Target, Zinc finger ZPR1-type domain-containing protein from Archaea: MKERCPICGAESELEFLPYEIPHFGEALFFTAVCPLCGFRSADLMLLAGEGESGERSGRGRRCEFEISSVRDLNARVVRSSFGRIEIPELGVSVEPRRGEAFISTVEGVLKRVEKVVKMLSRNARNEEKKRAEAVLKRLEKIKSGEGEEKVTLIIDDPTGNSAIIGVS

Starting nanobody, numbered sequentially along the chain: QLQLVESGGGLVQAGGSMRLSCAASGTFTFLAMGWHRQAPGKQRELVAKINLGDPSYDDSVKGRFTISRDNTKNTVYLQMNSLKVEDTAVYYCAASLDALGDFDYWGQGTQVTVSS

Computed backbone of the complex, before any changes:
């Protein structure tokens, strides 16, 4: 199946990749990489039901998951391109962006949030830049397992194609 | 915290075989792992990748190289057969916490030299 690249207009091949999410079910990933300019696009759809035992963070329009230890960083995260990412304790949200669906871990999501915060801080005024730098330090401690801060990862996805699957 | 350590490189004659290994330290499960190489004077290029789907290979190594992984040891392997002089390069292990994203973690590289 072919699509036109939204950047340069070259034909791109759309690939469909099924993925079995442990203890949850099947997702279908749609990806394209432009052969000329390298533009990457991805989206996904959840096909099957959800797992029960050991994975109490589930699927829905609003998925919530407490990050309280380094073990929690290995939880699986499925985010459609419509999923808004929030960490309320840090005052951070990442708006949905078309073509940026992913399957990752909680740590991978924190790295994505970190990249966004870094980008915003480059153009921020003095006070906002200080806030961004403080958020980055807190994120680093959470990822390293140093400190005792607990935060909540939320994915708000009106399509219902996002999930956070805990580890047991 | 997280490091990728390559092993298995060295000198080999053309037509020979070599197996590279890459072990990740730490407790995290990578969703994608792969191998890149950089020959003198050239850009780093993807050689092989393994993620959620079937393994994928650069055309120049198809049928000769095999990527595999052992998730219980958080390790990826590259079996290289029928080696050619043009396979001479520094080989880098790479990994990602995203299944389909770009590689974010890289090893320091291991030299593979193929002599005729």
């Amino acid at each position: 199946m072919k699509e036109r690249c939204p950047i340069c207009g070259a034909e791109s091949e759309l690939e469909f990749l099924p993925y079995e999410i442990p203890h949850f079910g099947e997702a279908l990933f749609f990806t394209a990489v432009c052969p000329l300019c390298g533009f990457r696009s991805a989206d996904l759809m959840l096909l099957a039901g959800e797992g029960e035992s050991g994975e109490r963070s589930g699927r829905g329009r609003r998925c919530e998951f407490e990050i309280s230890s380094v073990r929690d960083l290995n939880a699986r995260v499925v985010r459609s391109s419509f999923g808004r990412i929030e960490i309320p304790e840090l005052g951070v949200s990442v708006e949905p962006r078309r073509g940026e669906a992913f399957i990752s871990t909680v740590e991978g999501v924190l790295k994505r949030v970190e990249k966004v915060v870094k980008m915003l801080s480059r153009n921020a005024r003095n006070e906002e830049k200080k806030r961004a730098e403080a958020v980055l330090k807190r994120l680093e401690k959470i990822k390293s397992g140093e400190g005792e801060e607990k935060v909540t990862l939320i994915i708000d996805d009106p399509t219902g194609n996002s999930a956070i699957i805990g580890v047991s | 915290q997280l490091q990728l350590v390559e092993s298995g490189g060295g000198l080999v004659q053309a037509g020979g075989s070599m197996r590279l290994s890459c072990a990740a330290s730490g407790t995290f499960t990578f969703l994608a792992m792969g191998w890149h190489r950089q020959a003198p004077g050239k850009q780093r290029e993807l050689v092989a990748k393994i993620n959620l789907g079937d393994p994928s290979y650069d055309d120049s190594v198809k049928g000769r190289f095999t990527i595999s992984r052992d998730n219980t040891k958080n390790t990826v392997y590259l079996q290289m057969n029928s080696l050619k002089v043009e396979d001479t390069a520094v080989y880098y292990c790479a990994a990602s916490l995203d299944a389909l994203g770009d590689f974010d973690y890289w090893g320091q590289g291991t030299q593979v030299t193929v002599s005729s």

Every structure and binding outcome here is a prediction from a modelled interface, not a measurement.

## Mutant 1

Q: Is G101I likely to make the binder stickier toward the target?

A: No, likely less sticky than the starting design, which remains the reference. The binder's G101, in CDR3, has no lasting target contact, yet with isoleucine the binder cannot be placed reliably. The loop may need glycine's small size or flexibility.

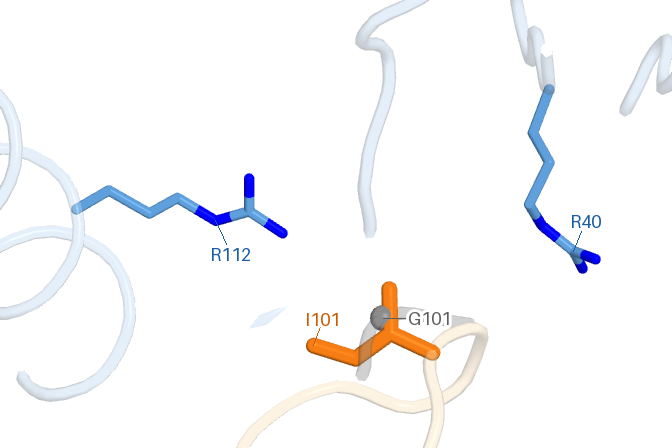
G101I near target R40 and R112, with the old residue gray, the new one orange and the target's residues blue. Dashes in these pictures mark polar contacts in a single prediction; a bond that most other predictions lack is treated as absent in the text.

## Mutant 2

Q: Does D102E leave predicted binding better or worse than the reference?

A: Neither; it looks about equal. The binder's D102, in CDR3, forms a salt bridge with target R40, which the longer glutamate gives up. That bridge apparently contributes little. D102 stays.

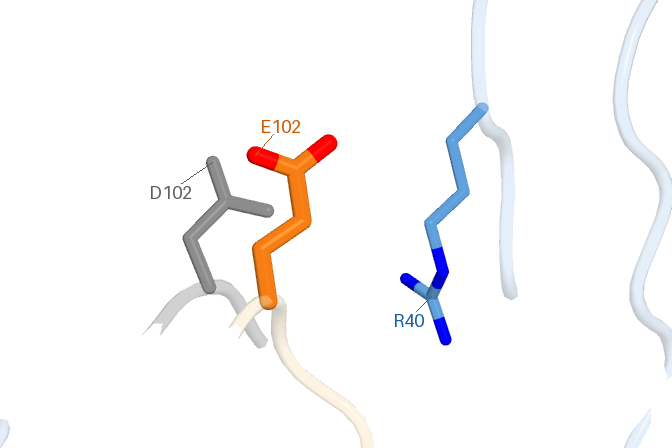
D102E beside target R40.

## Mutant 3

Q: Is D98R expected to enhance or reduce affinity?

A: It is expected to reduce it, so D98 stays. This CDR3 aspartate hydrogen-bonds to target S104 and forms a salt bridge with R112. Arginine leaves the binding geometry uncertain, plausibly because it brings a positive charge up against R112.

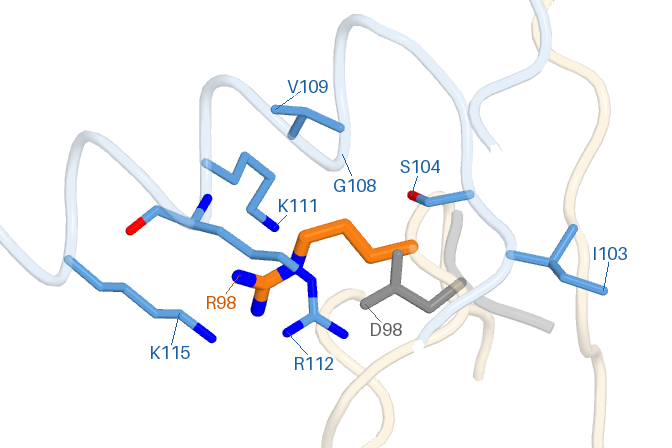
D98R laid onto the reference pose, near target S104, K111 and R112.

## Mutant 4

Q: Is predicted binding increased, decreased or unchanged by L31D?

A: Decreased, and the replacement is dropped. The binder's L31, in CDR1, rests against target R76, I103 and S104, while the mutant has no dependable placement. Aspartate could in principle attract R76, but probably cannot replace leucine's nonpolar packing.

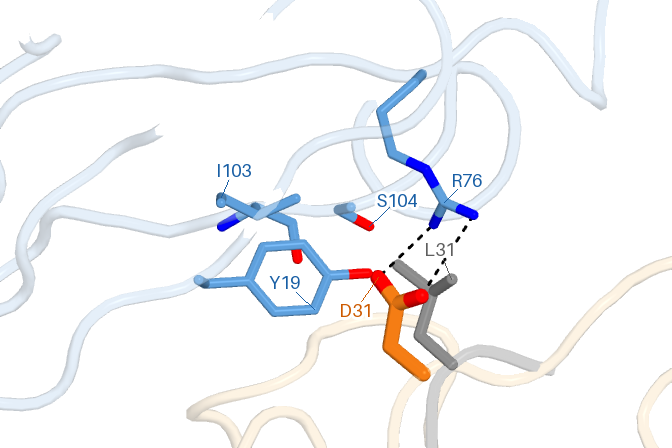
L31D with target Y19, R76, I103 and S104.

## Mutant 5

Q: What does L100F do to the modelled strength of the complex?

A: It strengthens it, and this mutant becomes the reference. In CDR3, leucine touches only target F29, whereas phenylalanine reaches Y19, F29 and I103. The broader ring likely covers this aromatic, hydrophobic patch better. The binder's T29 also gains packing against target N74.

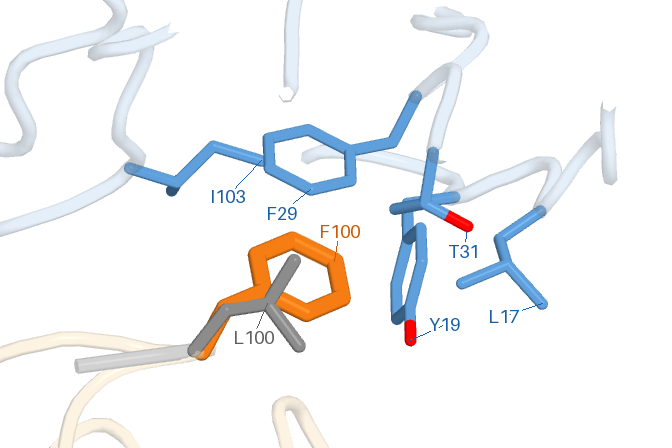
L100F among target L17, Y19, F29 and I103.

## Mutant 6

Q: Is predicted binding lower or higher after L31P?

A: Much lower, so L31 stays. In the reference, this leucine lies against target R76, I103, S104 and T105; with proline, no trustworthy arrangement emerges. Proline has less reach and restricts the backbone, so it may both remove packing and distort CDR1.

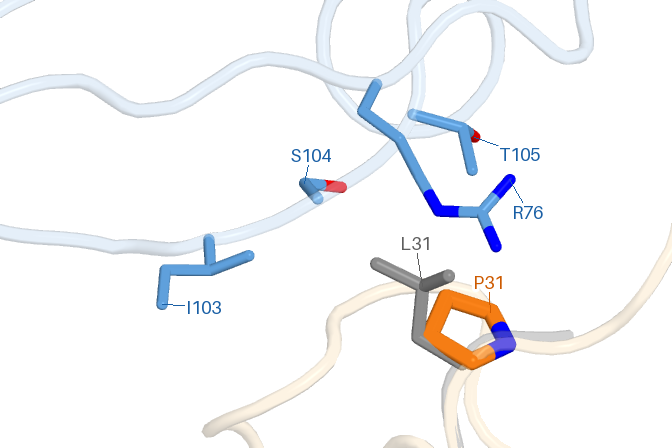
L31P laid onto the reference pose, with target R76, I103, S104 and T105.

## Mutant 7

Q: Is D98N likely to make the binder stickier?

A: No, likely far less sticky, and D98 is retained. Aspartate engages target S104 and R112, while the asparagine mutant cannot be positioned with confidence. Asparagine has nearly the same shape, so it probably gives up the attraction to R112 without adding anything to compensate.

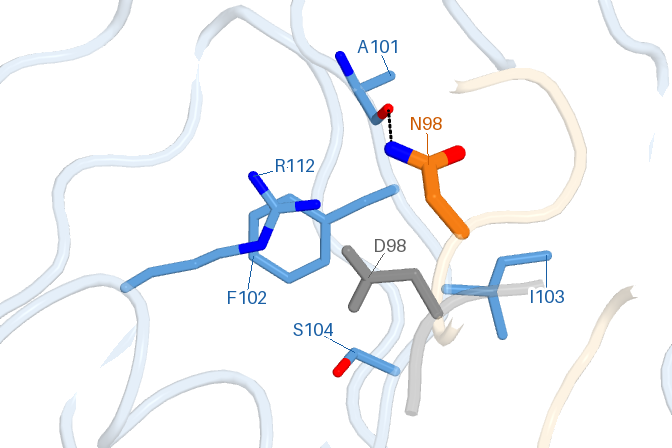
D98N near target I103, S104 and R112.

## Mutant 8

Q: Does A99S leave computed binding better or worse than the reference?

A: Far worse, so A99 stays. This CDR3 alanine pairs with target I103 through a backbone-to-backbone hydrogen bond and also packs against it. The serine mutant's placement is unresolved. A hydroxyl may be hard to accommodate in such a close, nonpolar contact.

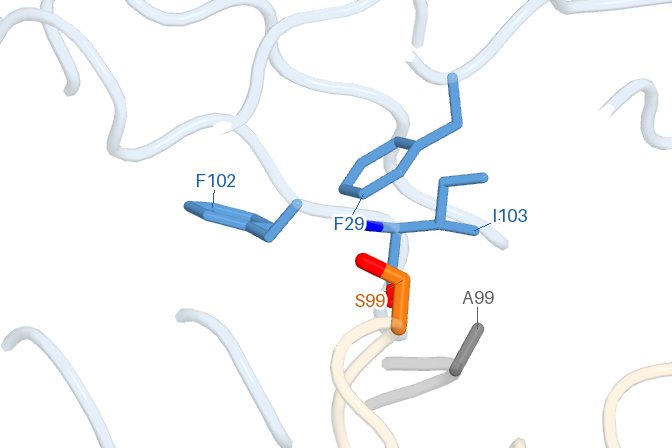
A99S laid onto the reference pose, with target F29, F102 and I103.

## Mutant 9

Q: Is Y105F expected to be affinity-enhancing or affinity-reducing?

A: Expected to be reducing, so Y105 stays. This CDR3 tyrosine hydrogen-bonds to target K111. Phenylalanine keeps the ring but lacks the hydroxyl and yields no reliable complex, suggesting that the hydrogen bond matters.

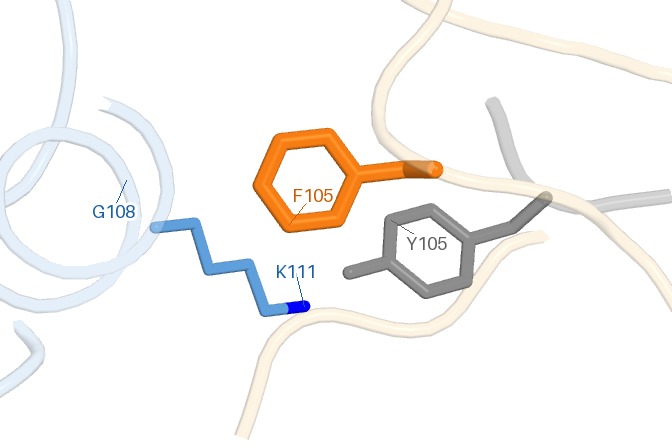
Y105F beside target G108 and K111.

## Mutant 10

Q: Does T29D leave predicted binding increased, decreased or unchanged?

A: Increased, and D29 joins F100 in the reference. Both residues at this CDR1 position pack against target N74 and make a backbone hydrogen bond to it. Aspartate trades threonine's additional hydrogen bond for a salt bridge with target R76, which may help in this setting. The binder's L97 also gains a backbone pairing with target T105.

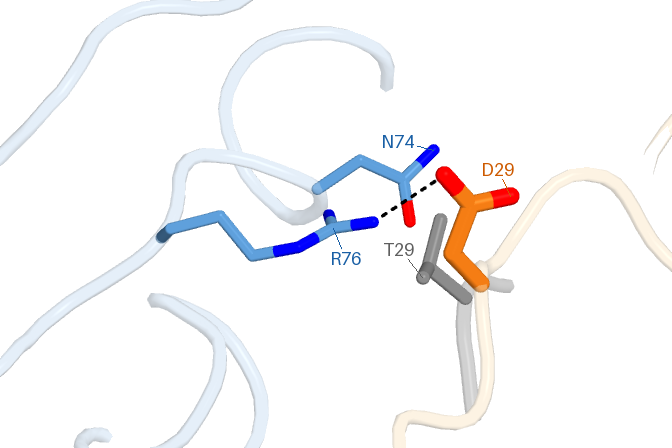
T29D with target N74 and R76.

## Mutant 11

Q: What does D54I do to the predicted strength of the complex?

A: It weakens it, so D54 stays. This CDR2 aspartate leans on target Y19, whereas isoleucine finds no steady partner. The binder's N51 and F100 also lose contact with Y19, and its L52 with target P22, so the cost may be spread across several positions.

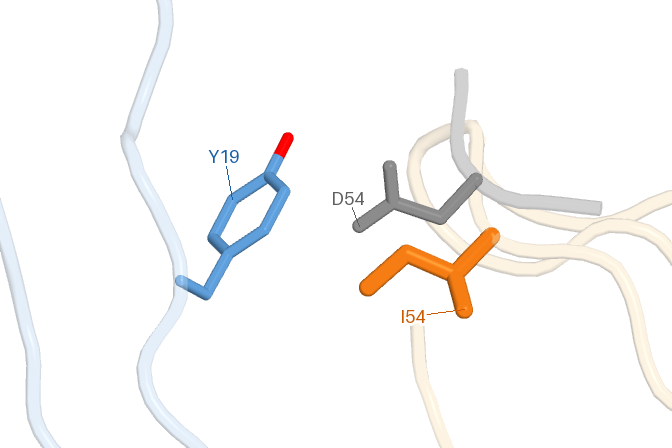
D54I beside target Y19.

## Mutant 12

Q: Is modelled binding lower or higher after N51D?

A: Neither; it is essentially the same, and N51 stays. The backbone hydrogen bond from this CDR2 position to target Y19 disappears, as does packing by binder L52 on target P22 and binder D54 on Y19. These contacts seem dispensable, so their loss alone hardly explains D54I.

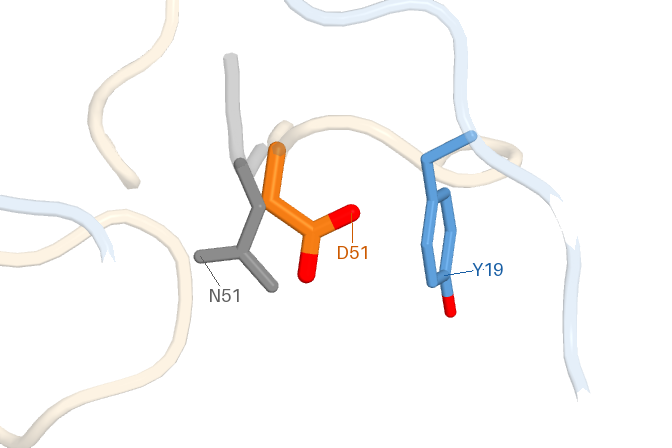
N51D beside target Y19.

## Mutant 13

Q: Is F28S likely to make the binder stickier toward the target?

A: Yes, likely stickier, and S28 enters the reference. In CDR1, phenylalanine lies against target E107, whereas serine hydrogen-bonds to it, probably a better match for a carboxylate. Binder D29 gains a hydrogen bond to target N74, and binder Y105 gains packing on target K111. The binder's T27, N51 and L52 lose contacts with target N74, Y19 and P22, respectively.

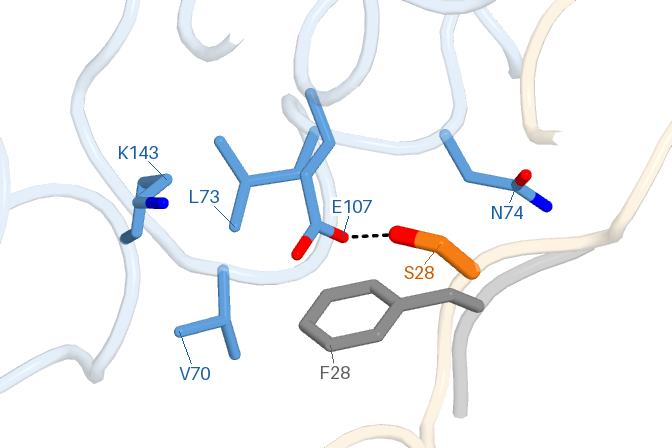
F28S near target L73, N74 and E107.

## Mutant 14

Q: Does D29S leave predicted binding better or worse than the reference?

A: Worse, so D29 stays. Serine keeps only the backbone hydrogen bond to target N74, losing the second hydrogen bond, the R76 salt bridge and packing on both residues. Contacts regained by binder T27 with target N74 and binder F100 with target I103 apparently do not compensate.

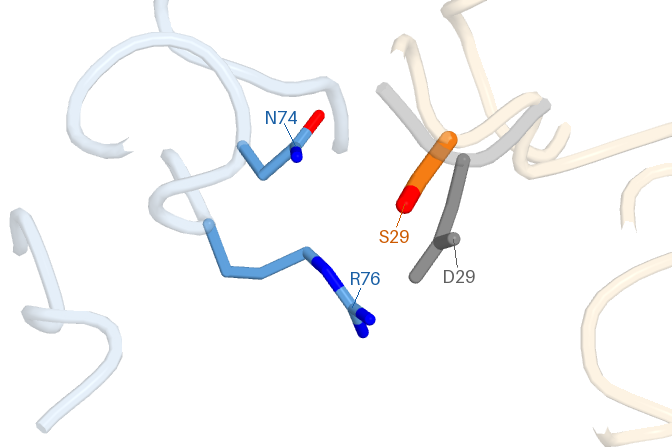
D29S with target N74 and R76.

## Mutant 15

Q: Is D29T expected to enhance or reduce affinity?

A: It is expected to do neither, and D29 stays. Threonine loses target R76 but hydrogen-bonds to N74 and packs against N74 and T105, perhaps helped by the methyl group serine lacks. Binder F100 regains target I103, while binder Y105 loses its packing on target K111. The edge aspartate showed before F28S thus seems to depend on its surroundings.

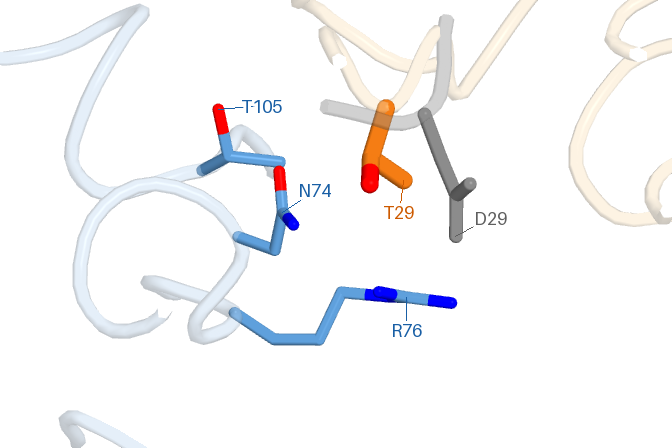
D29T with target N74, R76 and T105.

## Mutant 16

Q: Is computed binding increased, decreased or unchanged by D98Y?

A: About unchanged, so D98 stays. Tyrosine gives up the hydrogen bond to target S104 and the salt bridge with R112. It instead packs against target F102, S104, G108 and R112, and hydrogen-bonds to R112 and the G108 backbone. These contacts plausibly offset the lost charge as asparagine cannot.

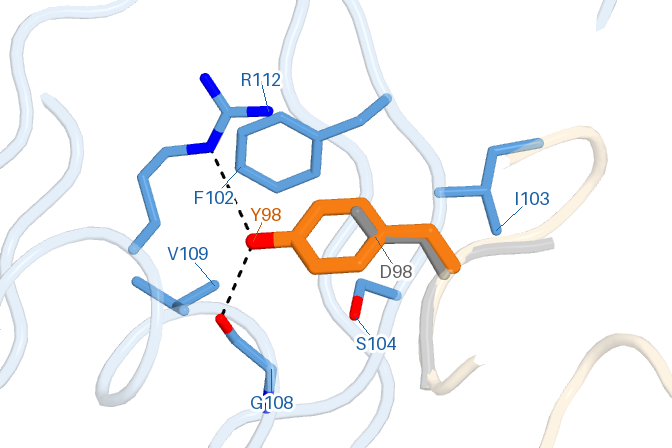
D98Y among target F102, S104, G108 and R112.

## Mutant 17

Q: What does L31I do to the modelled strength of the complex?

A: It weakens it, so L31 stays. Isoleucine touches the same target residues as leucine, R76, I103, S104 and T105, but binder D29 loses a hydrogen bond to target N74. Branching closer to the backbone may shift CDR1.

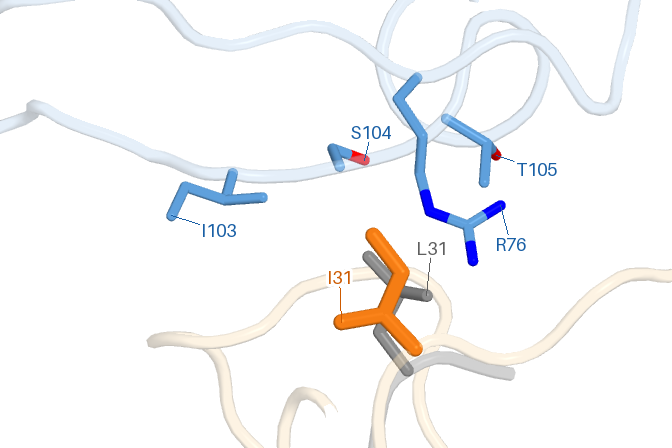
L31I with target R76, I103, S104 and T105.

## The best design and what the target favors

The best design carries F28S+T29D+L100F and is predicted to bind far better than the start, with a confidently modelled interface.

Its sequence: QLQLVESGGGLVQAGGSMRLSCAASGTSDFLAMGWHRQAPGKQRELVAKINLGDPSYDDSVKGRFTISRDNTKNTVYLQMNSLKVEDTAVYYCAASLDAFGDFDYWGQGTQVTVSS

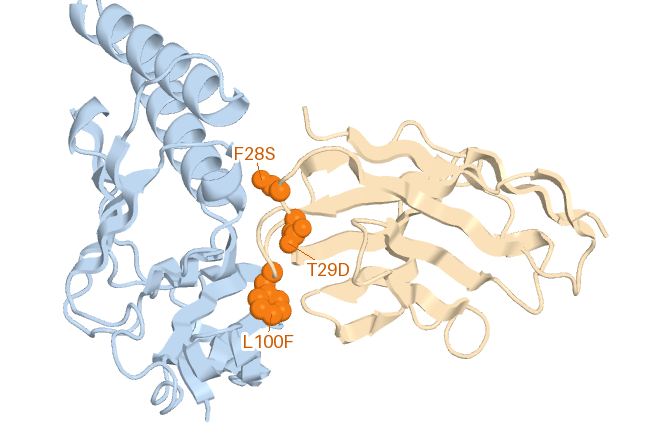
The whole final complex, with the target pale blue, the binder pale orange and the side chains of F28S+T29D+L100F as orange spheres.

The predictions favor an interface carried by CDR1 and CDR3, with nonpolar side chains against the target's strands. That means leucine at binder position 31, alanine at 99 against target I103, and phenylalanine at 100, which ends up on target L17 and F29. Binder L97, never varied here, adds a backbone hydrogen bond to target S104 and packing on E107 and G108.

Toward the target's helices, they favor polar partners: serine at binder position 28 for E107, aspartate or threonine at 29 for N74, aspartate or tyrosine at 98 for R112, and tyrosine at 105 for K111. Binder D104, also unvaried, forms salt bridges with target K111 and K115.

In the binder, the predictions argue against aspartate, proline or even isoleucine at 31, arginine or asparagine at 98, serine at 29 or 99, isoleucine at 54 or 101, and removing the hydroxyl at 105.